# Editing a nanobody against a DUF6922 protein

The target is a bacterial DUF6922 domain-containing protein.

Target sequence: MTATLLPESLKKYFWDCDFDHLSMNNYAFFICERILNYGDMPSLQWLFSQVDKTFLIEVIDNSKNLNDKTRNYWNLILYEP

Starting nanobody, numbered sequentially along the chain: QVQLQESGGGLVQAGGSLRLSCAASGSGFRLILMGWYRQAPGKEREFVAAILGESGTDYADSVKGRFTISRDNAKNTVYLQMNSLKPEDTAVYYCAVLTLEDLRNQYWGQGTQVTVSS

The predicted pose of the binder on its target:
Amino acid sequence: MTATLLPESLKKYFWDCDFDHLSMNNYAFFICERILNYGDMPSLQWLFSQVDKTFLIEVIDNSKNLNDKTRNYWNLILYEP
Amino acid sequence: QVQLQESGGGLVQAGGSLRLSCAASGSGFRLILMGWYRQAPGKEREFVAAILGESGTDYADSVKGRFTISRDNAKNTVYLQMNSLKPEDTAVYYCAVLTLEDLRNQYWGQGTQVTVSS
């Protein structure tokens, strides 16, 4: 009953690479970037079950692949009082 | 530390409406994702609707146009307005939330039964 590290429903977000070789053990930063940019709510909920706040902030602050709209949106969500 | 209380379920005729509520209580946390899932007997739990932050909403295709999610940040409460209900909407509806302080642990309510009779 062991599932893969990435649910098959995420495959549509990884059109440009070998989805079957992606895992949170070896591509966590890239997977996070992609889902933050393009993911739907179920995909974001999955991502949040896999990462902690420190990692999420690191990606949002340091990624060169987040567009400005995505970065601003997540900063508002993470830093609202 | 988050405690969730769902309410608003019940029995309704097809074509009718219900409004579900999920109030989050506790202290020292910020809710960043609040949503609803449902599970009919013998089926897997499925996504219904969610709200991210103040305005980012998403819905399962099967409920779009019929269900509306909203939140009241002052009360830490999320609502699901369910209109034009169908027998296929019969399920236990679960509230789920994520907190900024503990992203890896999704908090779930105990569930509220919605039964739609034909």

All structures and binding outcomes here are computed predictions, with nothing measured in an assay.

## The three binding loops

Step 1 is L52→F/D58→P in the binder's CDR2, with L103→F in CDR3. Predicted binding trails that of the baseline, the best design so far, which here is the starting nanobody. Neither has a reliable pose, so contacts cannot explain the drop.

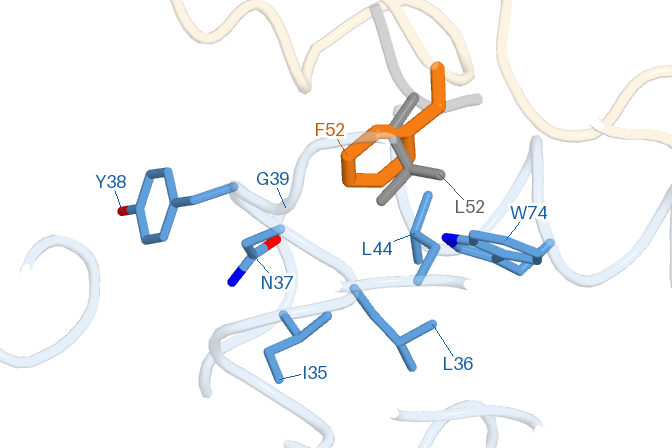
L52→F near target L36, Y38 and W74, with the old binder overlaid on the new pose (old side chain gray, new orange, target residues blue). Dashes in these pictures mark polar contacts in a single prediction; the text follows the consensus of the predictions, so the two can differ.

Step 2, G56→Y/D58→L, ranks below the baseline for predicted binding. Both edits add greasy surface to CDR2, but the binder's placement remains uncertain.

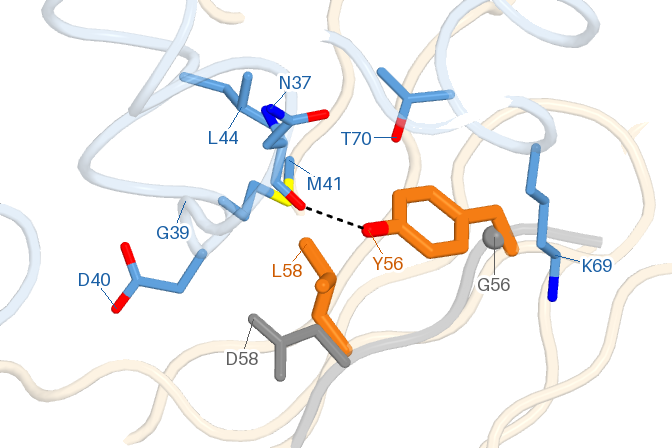
G56→Y/D58→L near target D40, M41 and K69, with the old binder overlaid on the new pose.

In step 3, L103→F/R104→H is about neutral for predicted binding. Two rings enter CDR3 without settling the pose, and the baseline stays.

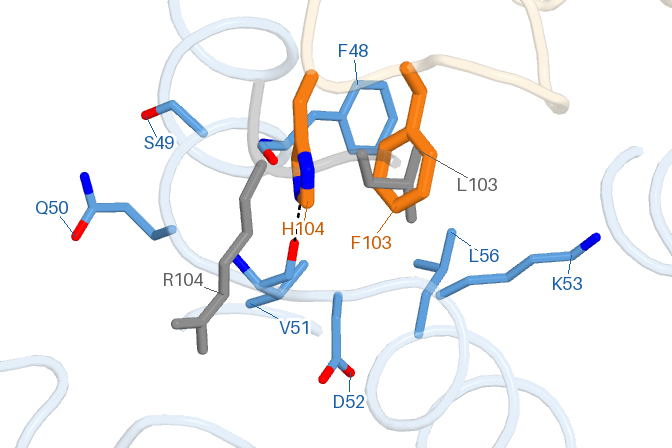
L103→F/R104→H near target F48, S49 and D52.

The call for step 4, R30→M/D58→I: predicted binding is down. CDR1 and CDR2 each lose a charge, with no dependable contacts to show which loss matters.

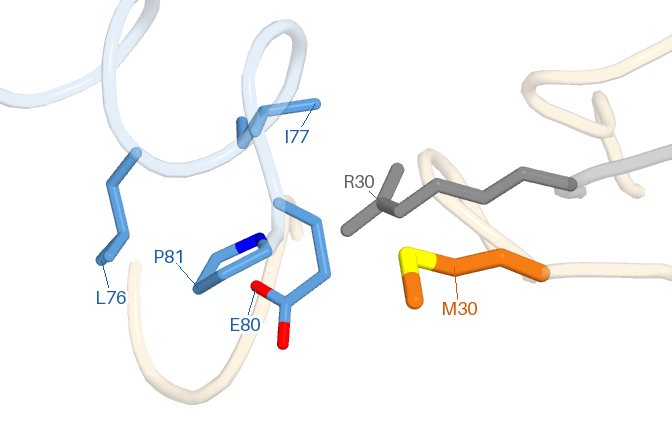
R30→M near target I77, E80 and P81.

In step 5, the binder bearing L33→D is expected to stick worse than the baseline. An acid may be unwelcome at this hydrophobic CDR1 position, though the pose is too uncertain to say why.

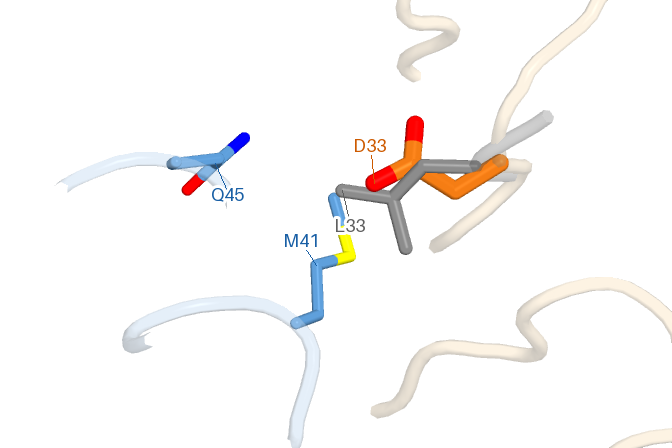
L33→D near target M41 and Q45, with the old binder overlaid on the new pose.

Step 6 is L33→F/E54→R. Predicted binding surpasses the baseline's, and both edits carry forward. A credible pose emerges: F33 rests against target M41 and Q45, while R54 in CDR2 lies along target E80 and hydrogen bonds to the backbone of P81. A broad ring plausibly suits the methionine, and a positive charge the target's acidic tail, but the credit cannot be divided.

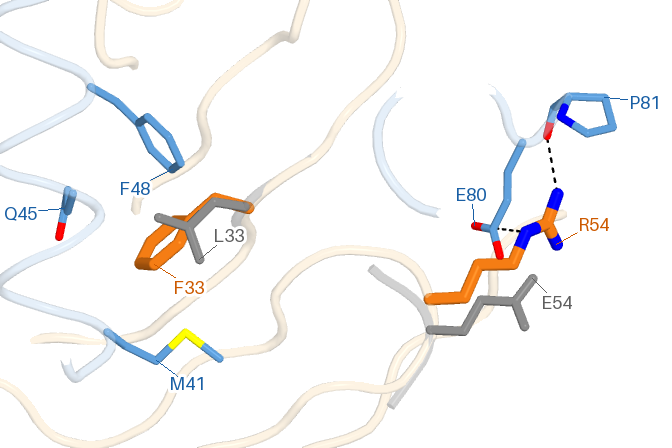
L33→F/E54→R with target M41, Q45, F48, E80 and P81.

Step 7, R30→K/R104→V, ranks far below the baseline for predicted binding, and the pose becomes uncertain again. R30 had hydrogen bonded to the backbone of target I77, L78 and E80, while R104 lay against target S49 and V51. Lysine keeps the charge but lacks arginine's fan of hydrogen bond donors, which may be part of the cost.

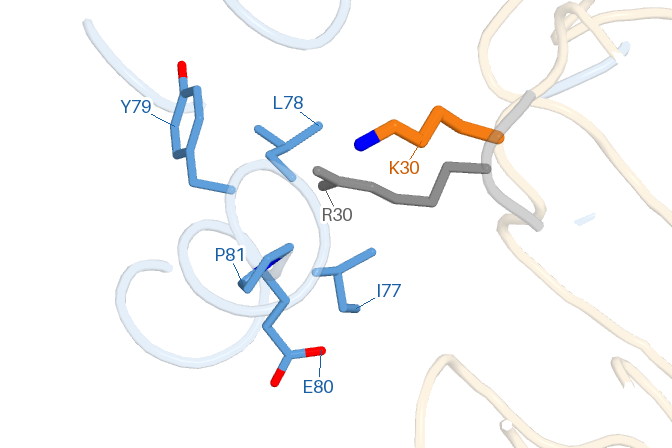
R30→K near target I77, L78 and E80, with the variant overlaid on the earlier pose.

## CDR3 and the target's Q45–K53 stretch

In step 8, E101→D/R104→P is predicted to benefit binding and joins the baseline. E101 had no steady partner, whereas the shorter D101 forms a salt bridge with target K53. P104 keeps the contact with target S49, trades V51 for D52, and may stiffen the loop. Elsewhere, R30 gains packing on target L78 but loses its bond to E80, and binder I32 leaves target I77.

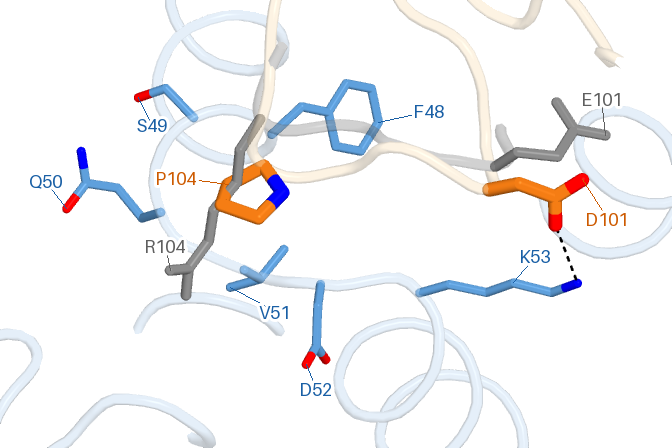
E101→D/R104→P with target S49, V51, D52 and K53.

The call for step 9, P104→I: predicted binding is down. Isoleucine touches target K53 instead of S49 and D52, and neighboring L103 also loses target D52. Proline's compact ring seems to seat this turn better.

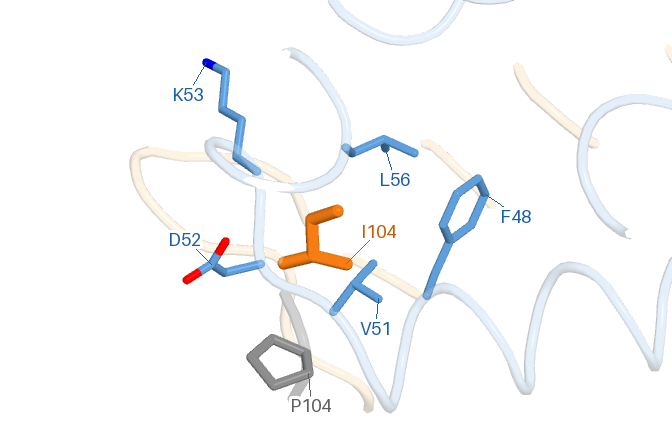
P104→I near target V51, D52 and K53, with the old binder overlaid on the new pose.

In step 10, the binder bearing L98→I is expected to stick far better, and it becomes the baseline. Leucine met only target F48, while isoleucine reaches Q45 too. The two are isomers, so the gain probably comes from shape: branching nearer the backbone appears to fit this face of the target's helix.

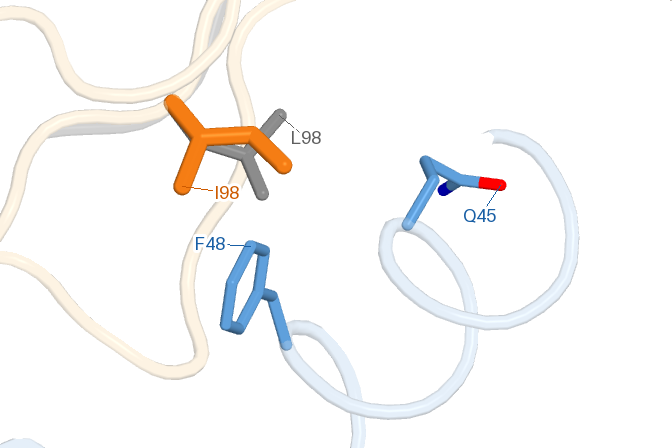
L98→I with target Q45 and F48.

Step 11 is Q106→Y, and predicted binding falls far behind the baseline's. Tyrosine still lies against target Q45 and S49 and bonds to Q45's backbone, but glutamine's hydrogen bond to the Q45 side chain is gone. Binder I98 also loses target Q45, although L52 gains F48. The ring seems a poor substitute for a slim amide that both donates and accepts hydrogen bonds.

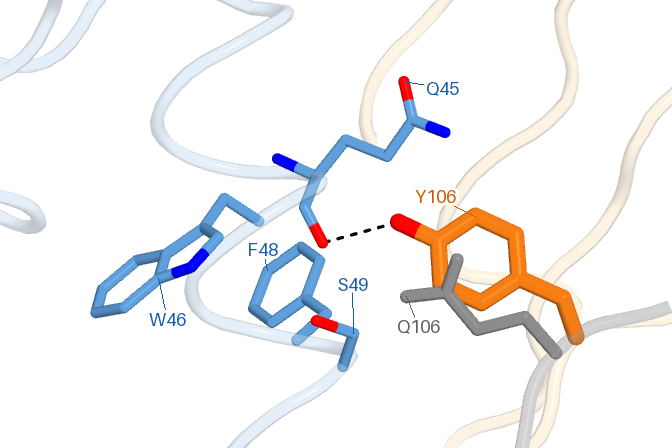
Q106→Y with target Q45, F48 and S49.

## Around target M41, F48 and Y73

Step 12, I32→V/A50→E, ranks far below the baseline for predicted binding. The shorter V32 keeps target F48 but loses L78. E50 touches target M41 as alanine did, now pressing a charge against a greasy side chain, and the binder's framework F47 loses M41 and P42. Either edit could be responsible, and F33's new contacts with target L44 and F48 do not compensate.

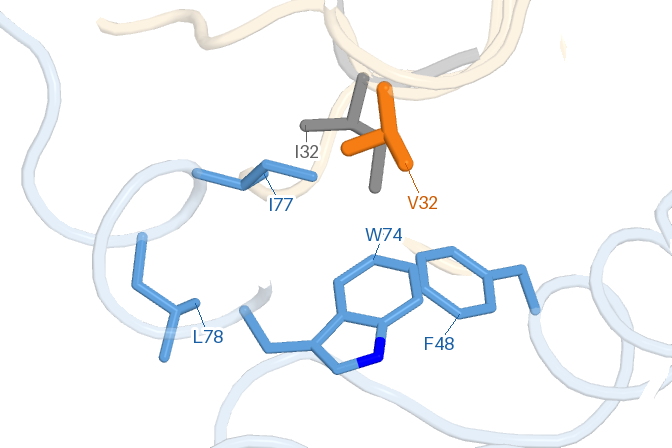
I32→V with target F48, W74, I77 and L78.

In step 13, F33→L/I98→A/P104→D is predicted to be very harmful to binding. L33 gives up target M41 for L44 and F48, and A98 loses Q45 and only grazes F48. D104 replaces proline's packing with a backbone hydrogen bond to target F48. Thinner hydrophobic packing is a likely cause, though three edits share the result.

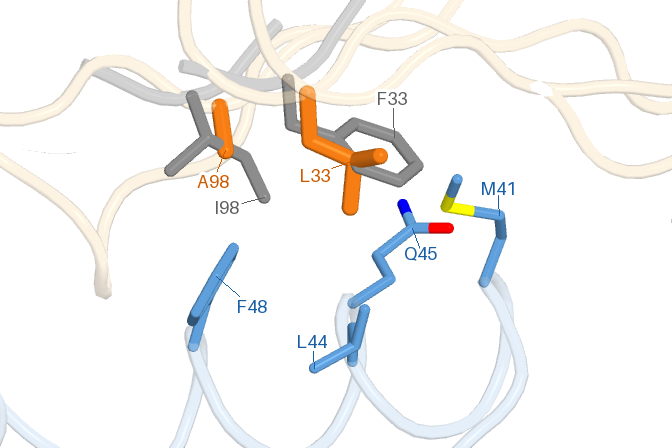
F33→L/I98→A with target M41, L44, Q45 and F48.

The call for step 14, L31→I/G56→N: predicted binding is up, and both edits are kept. Glycine merely brushed target M41, whereas N56 hydrogen bonds to target Y73, and binder L52 picks up target F48. Position 31 has no steady contact before or after, so any contribution from it is probably indirect.

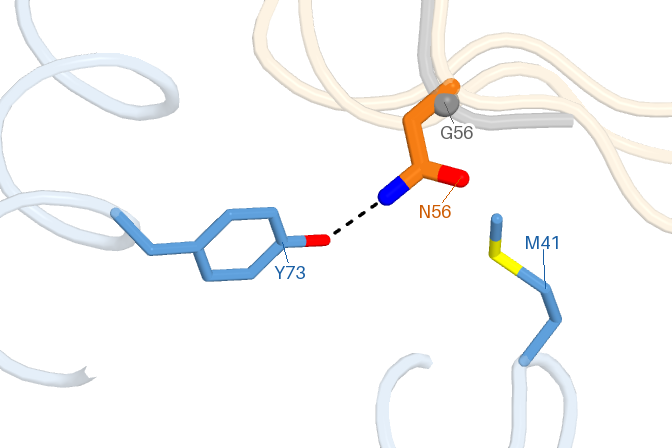
G56→N with target M41 and Y73.

In step 15, the binder bearing N56→H/D101→E is expected to stick about as well as the baseline, which stays. H56 keeps a hydrogen bond to target Y73 and adds packing on M41 and Y73, while E101 loses the salt bridge to target K53. The effects may cancel, or both may be small.

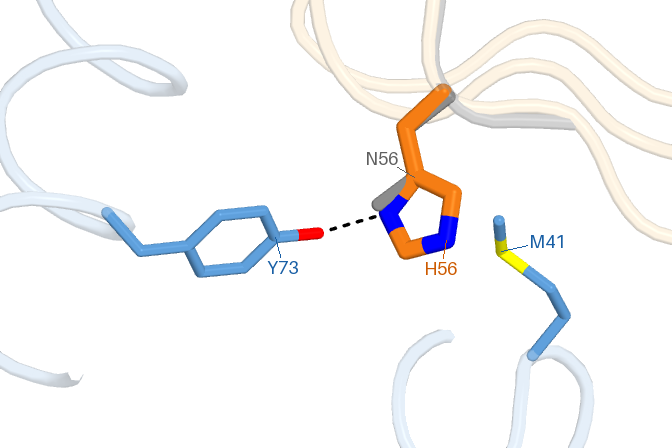
N56→H with target M41 and Y73.

Step 16 is F33→N/L52→M. Predicted binding trails the baseline's badly, and no reliable pose remains. F33 had covered target M41 and Q45, and L52 had nestled among M41, F48, W74 and I77. A small polar amide and a flexible methionine probably fill this largely hydrophobic patch poorly.

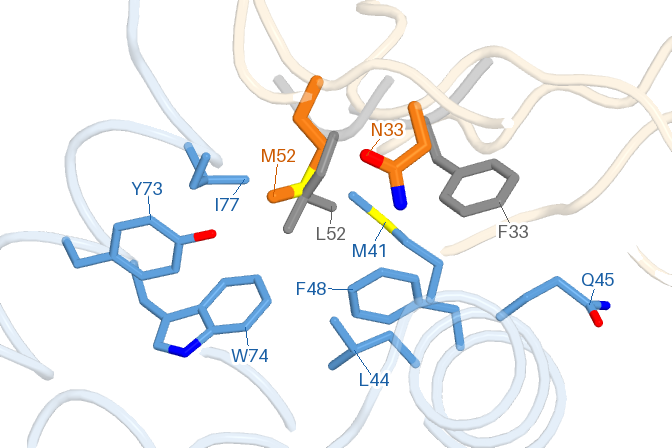
F33→N/L52→M near target M41, F48 and W74, with the variant overlaid on the earlier pose.

Step 17, L52→M/L103→V, also ranks far below the baseline for predicted binding. M52 trades target I77 for L44, while the shorter V103 loses leucine's contacts with target F48 and D52. Binder R30 and I32 shift too, from target Y79 and L78 toward I77. Methionine at 52 features in both drops, but never alone, so its share is unclear.

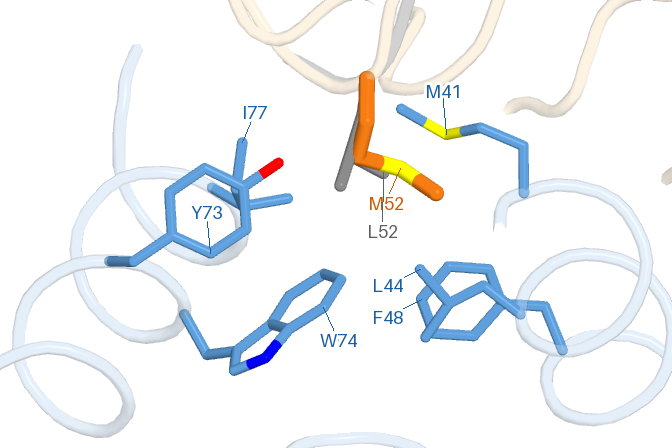
L52→M with target M41, L44, F48, W74 and I77.

## The edges of the interface

In step 18, R30→Y/Q106→Y is predicted to harm binding severely, leaving the pose uncertain. R30 had bonded to the backbone of target Y79 and E80, and Q106 to target Q45, so two polar anchors are replaced at once. Q106→Y was costly alone, which leaves the effect of Y30 unresolved.

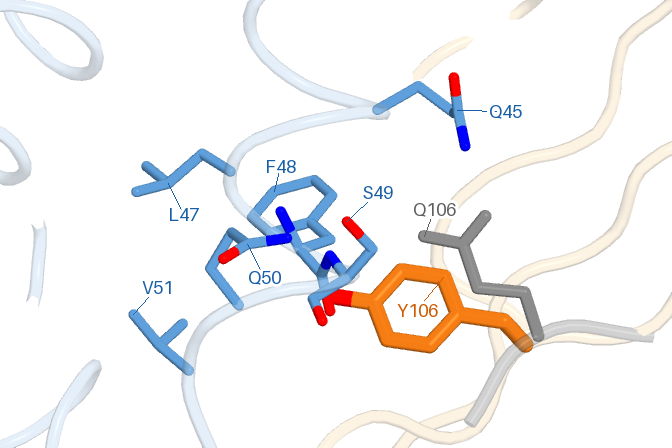
Q106→Y near target Q45, F48 and S49, with the variant overlaid on the earlier pose.

The call for step 19, N56→G/D58→E/D101→E: predicted binding is up, and all three carry forward. D58 only touched target M41, whereas the longer E58 also hydrogen bonds to its backbone and lies against target D40, despite their like charges. G56 holds target Y73 through its own backbone, and E101 gives up the salt bridge, barely reaching target K53. Binder I32 trades target L78 for W74 and I77. Since the other two edits restore earlier residues, E58 is a plausible contributor, though it is never tested alone.

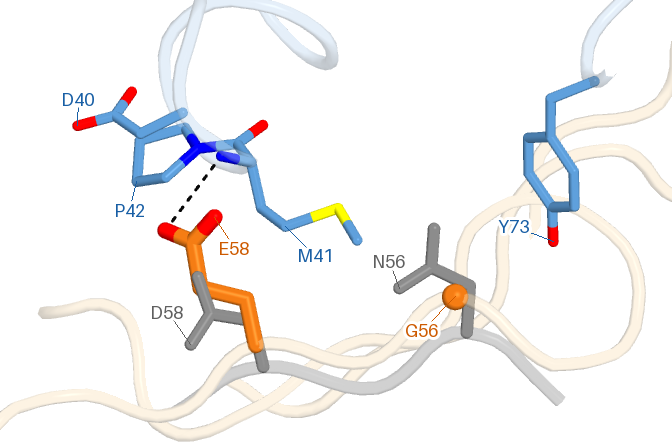
N56→G/D58→E with target D40, M41, P42 and Y73.

## What the target wants

The best design is the one from step 19, with a confidently modelled interface and far better predicted binding than the start. It carries L31→I/L33→F/E54→R/D58→E/L98→I/R104→P.

Final sequence: QVQLQESGGGLVQAGGSLRLSCAASGSGFRIIFMGWYRQAPGKEREFVAAILGRSGTEYADSVKGRFTISRDNAKNTVYLQMNSLKPEDTAVYYCAVITLEDLPNQYWGQGTQVTVSS

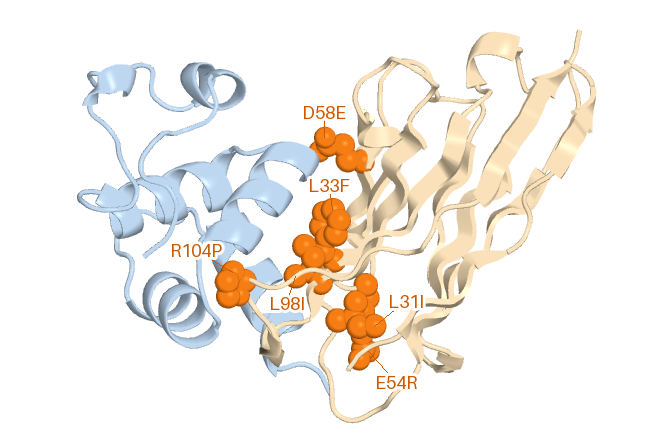
The final complex, with the target pale blue, the binder pale orange and side chains that differ from the start as orange spheres.

The predictions favor a closely fitted hydrophobic center. Binder I32, F33, L52, I98 and L103 surround target F48, with I32 and L52 extending to W74 and I77, and F33, F47, A50 and L52 covering M41. The clearest single-edit preferences are isoleucine over leucine at 98, proline over isoleucine at 104, and glutamine over tyrosine at 106.

Around that center, they favor polar side chains that reach specific partners. Binder Q106 and Y37 hydrogen bond to target Q45, and E58 to the backbone of M41. R30 bonds to the backbone near the target's C-terminus, where R54 forms a salt bridge with E80. Asparagine at 56 and the salt bridge from 101 appear dispensable.

The predictions disfavor small polar residues at binder position 33 and tyrosine at 106. On evidence from combined edits only, they also argue against replacing R30, a charge at 50, methionine at 52, and shorter side chains at 32, 98 or 103.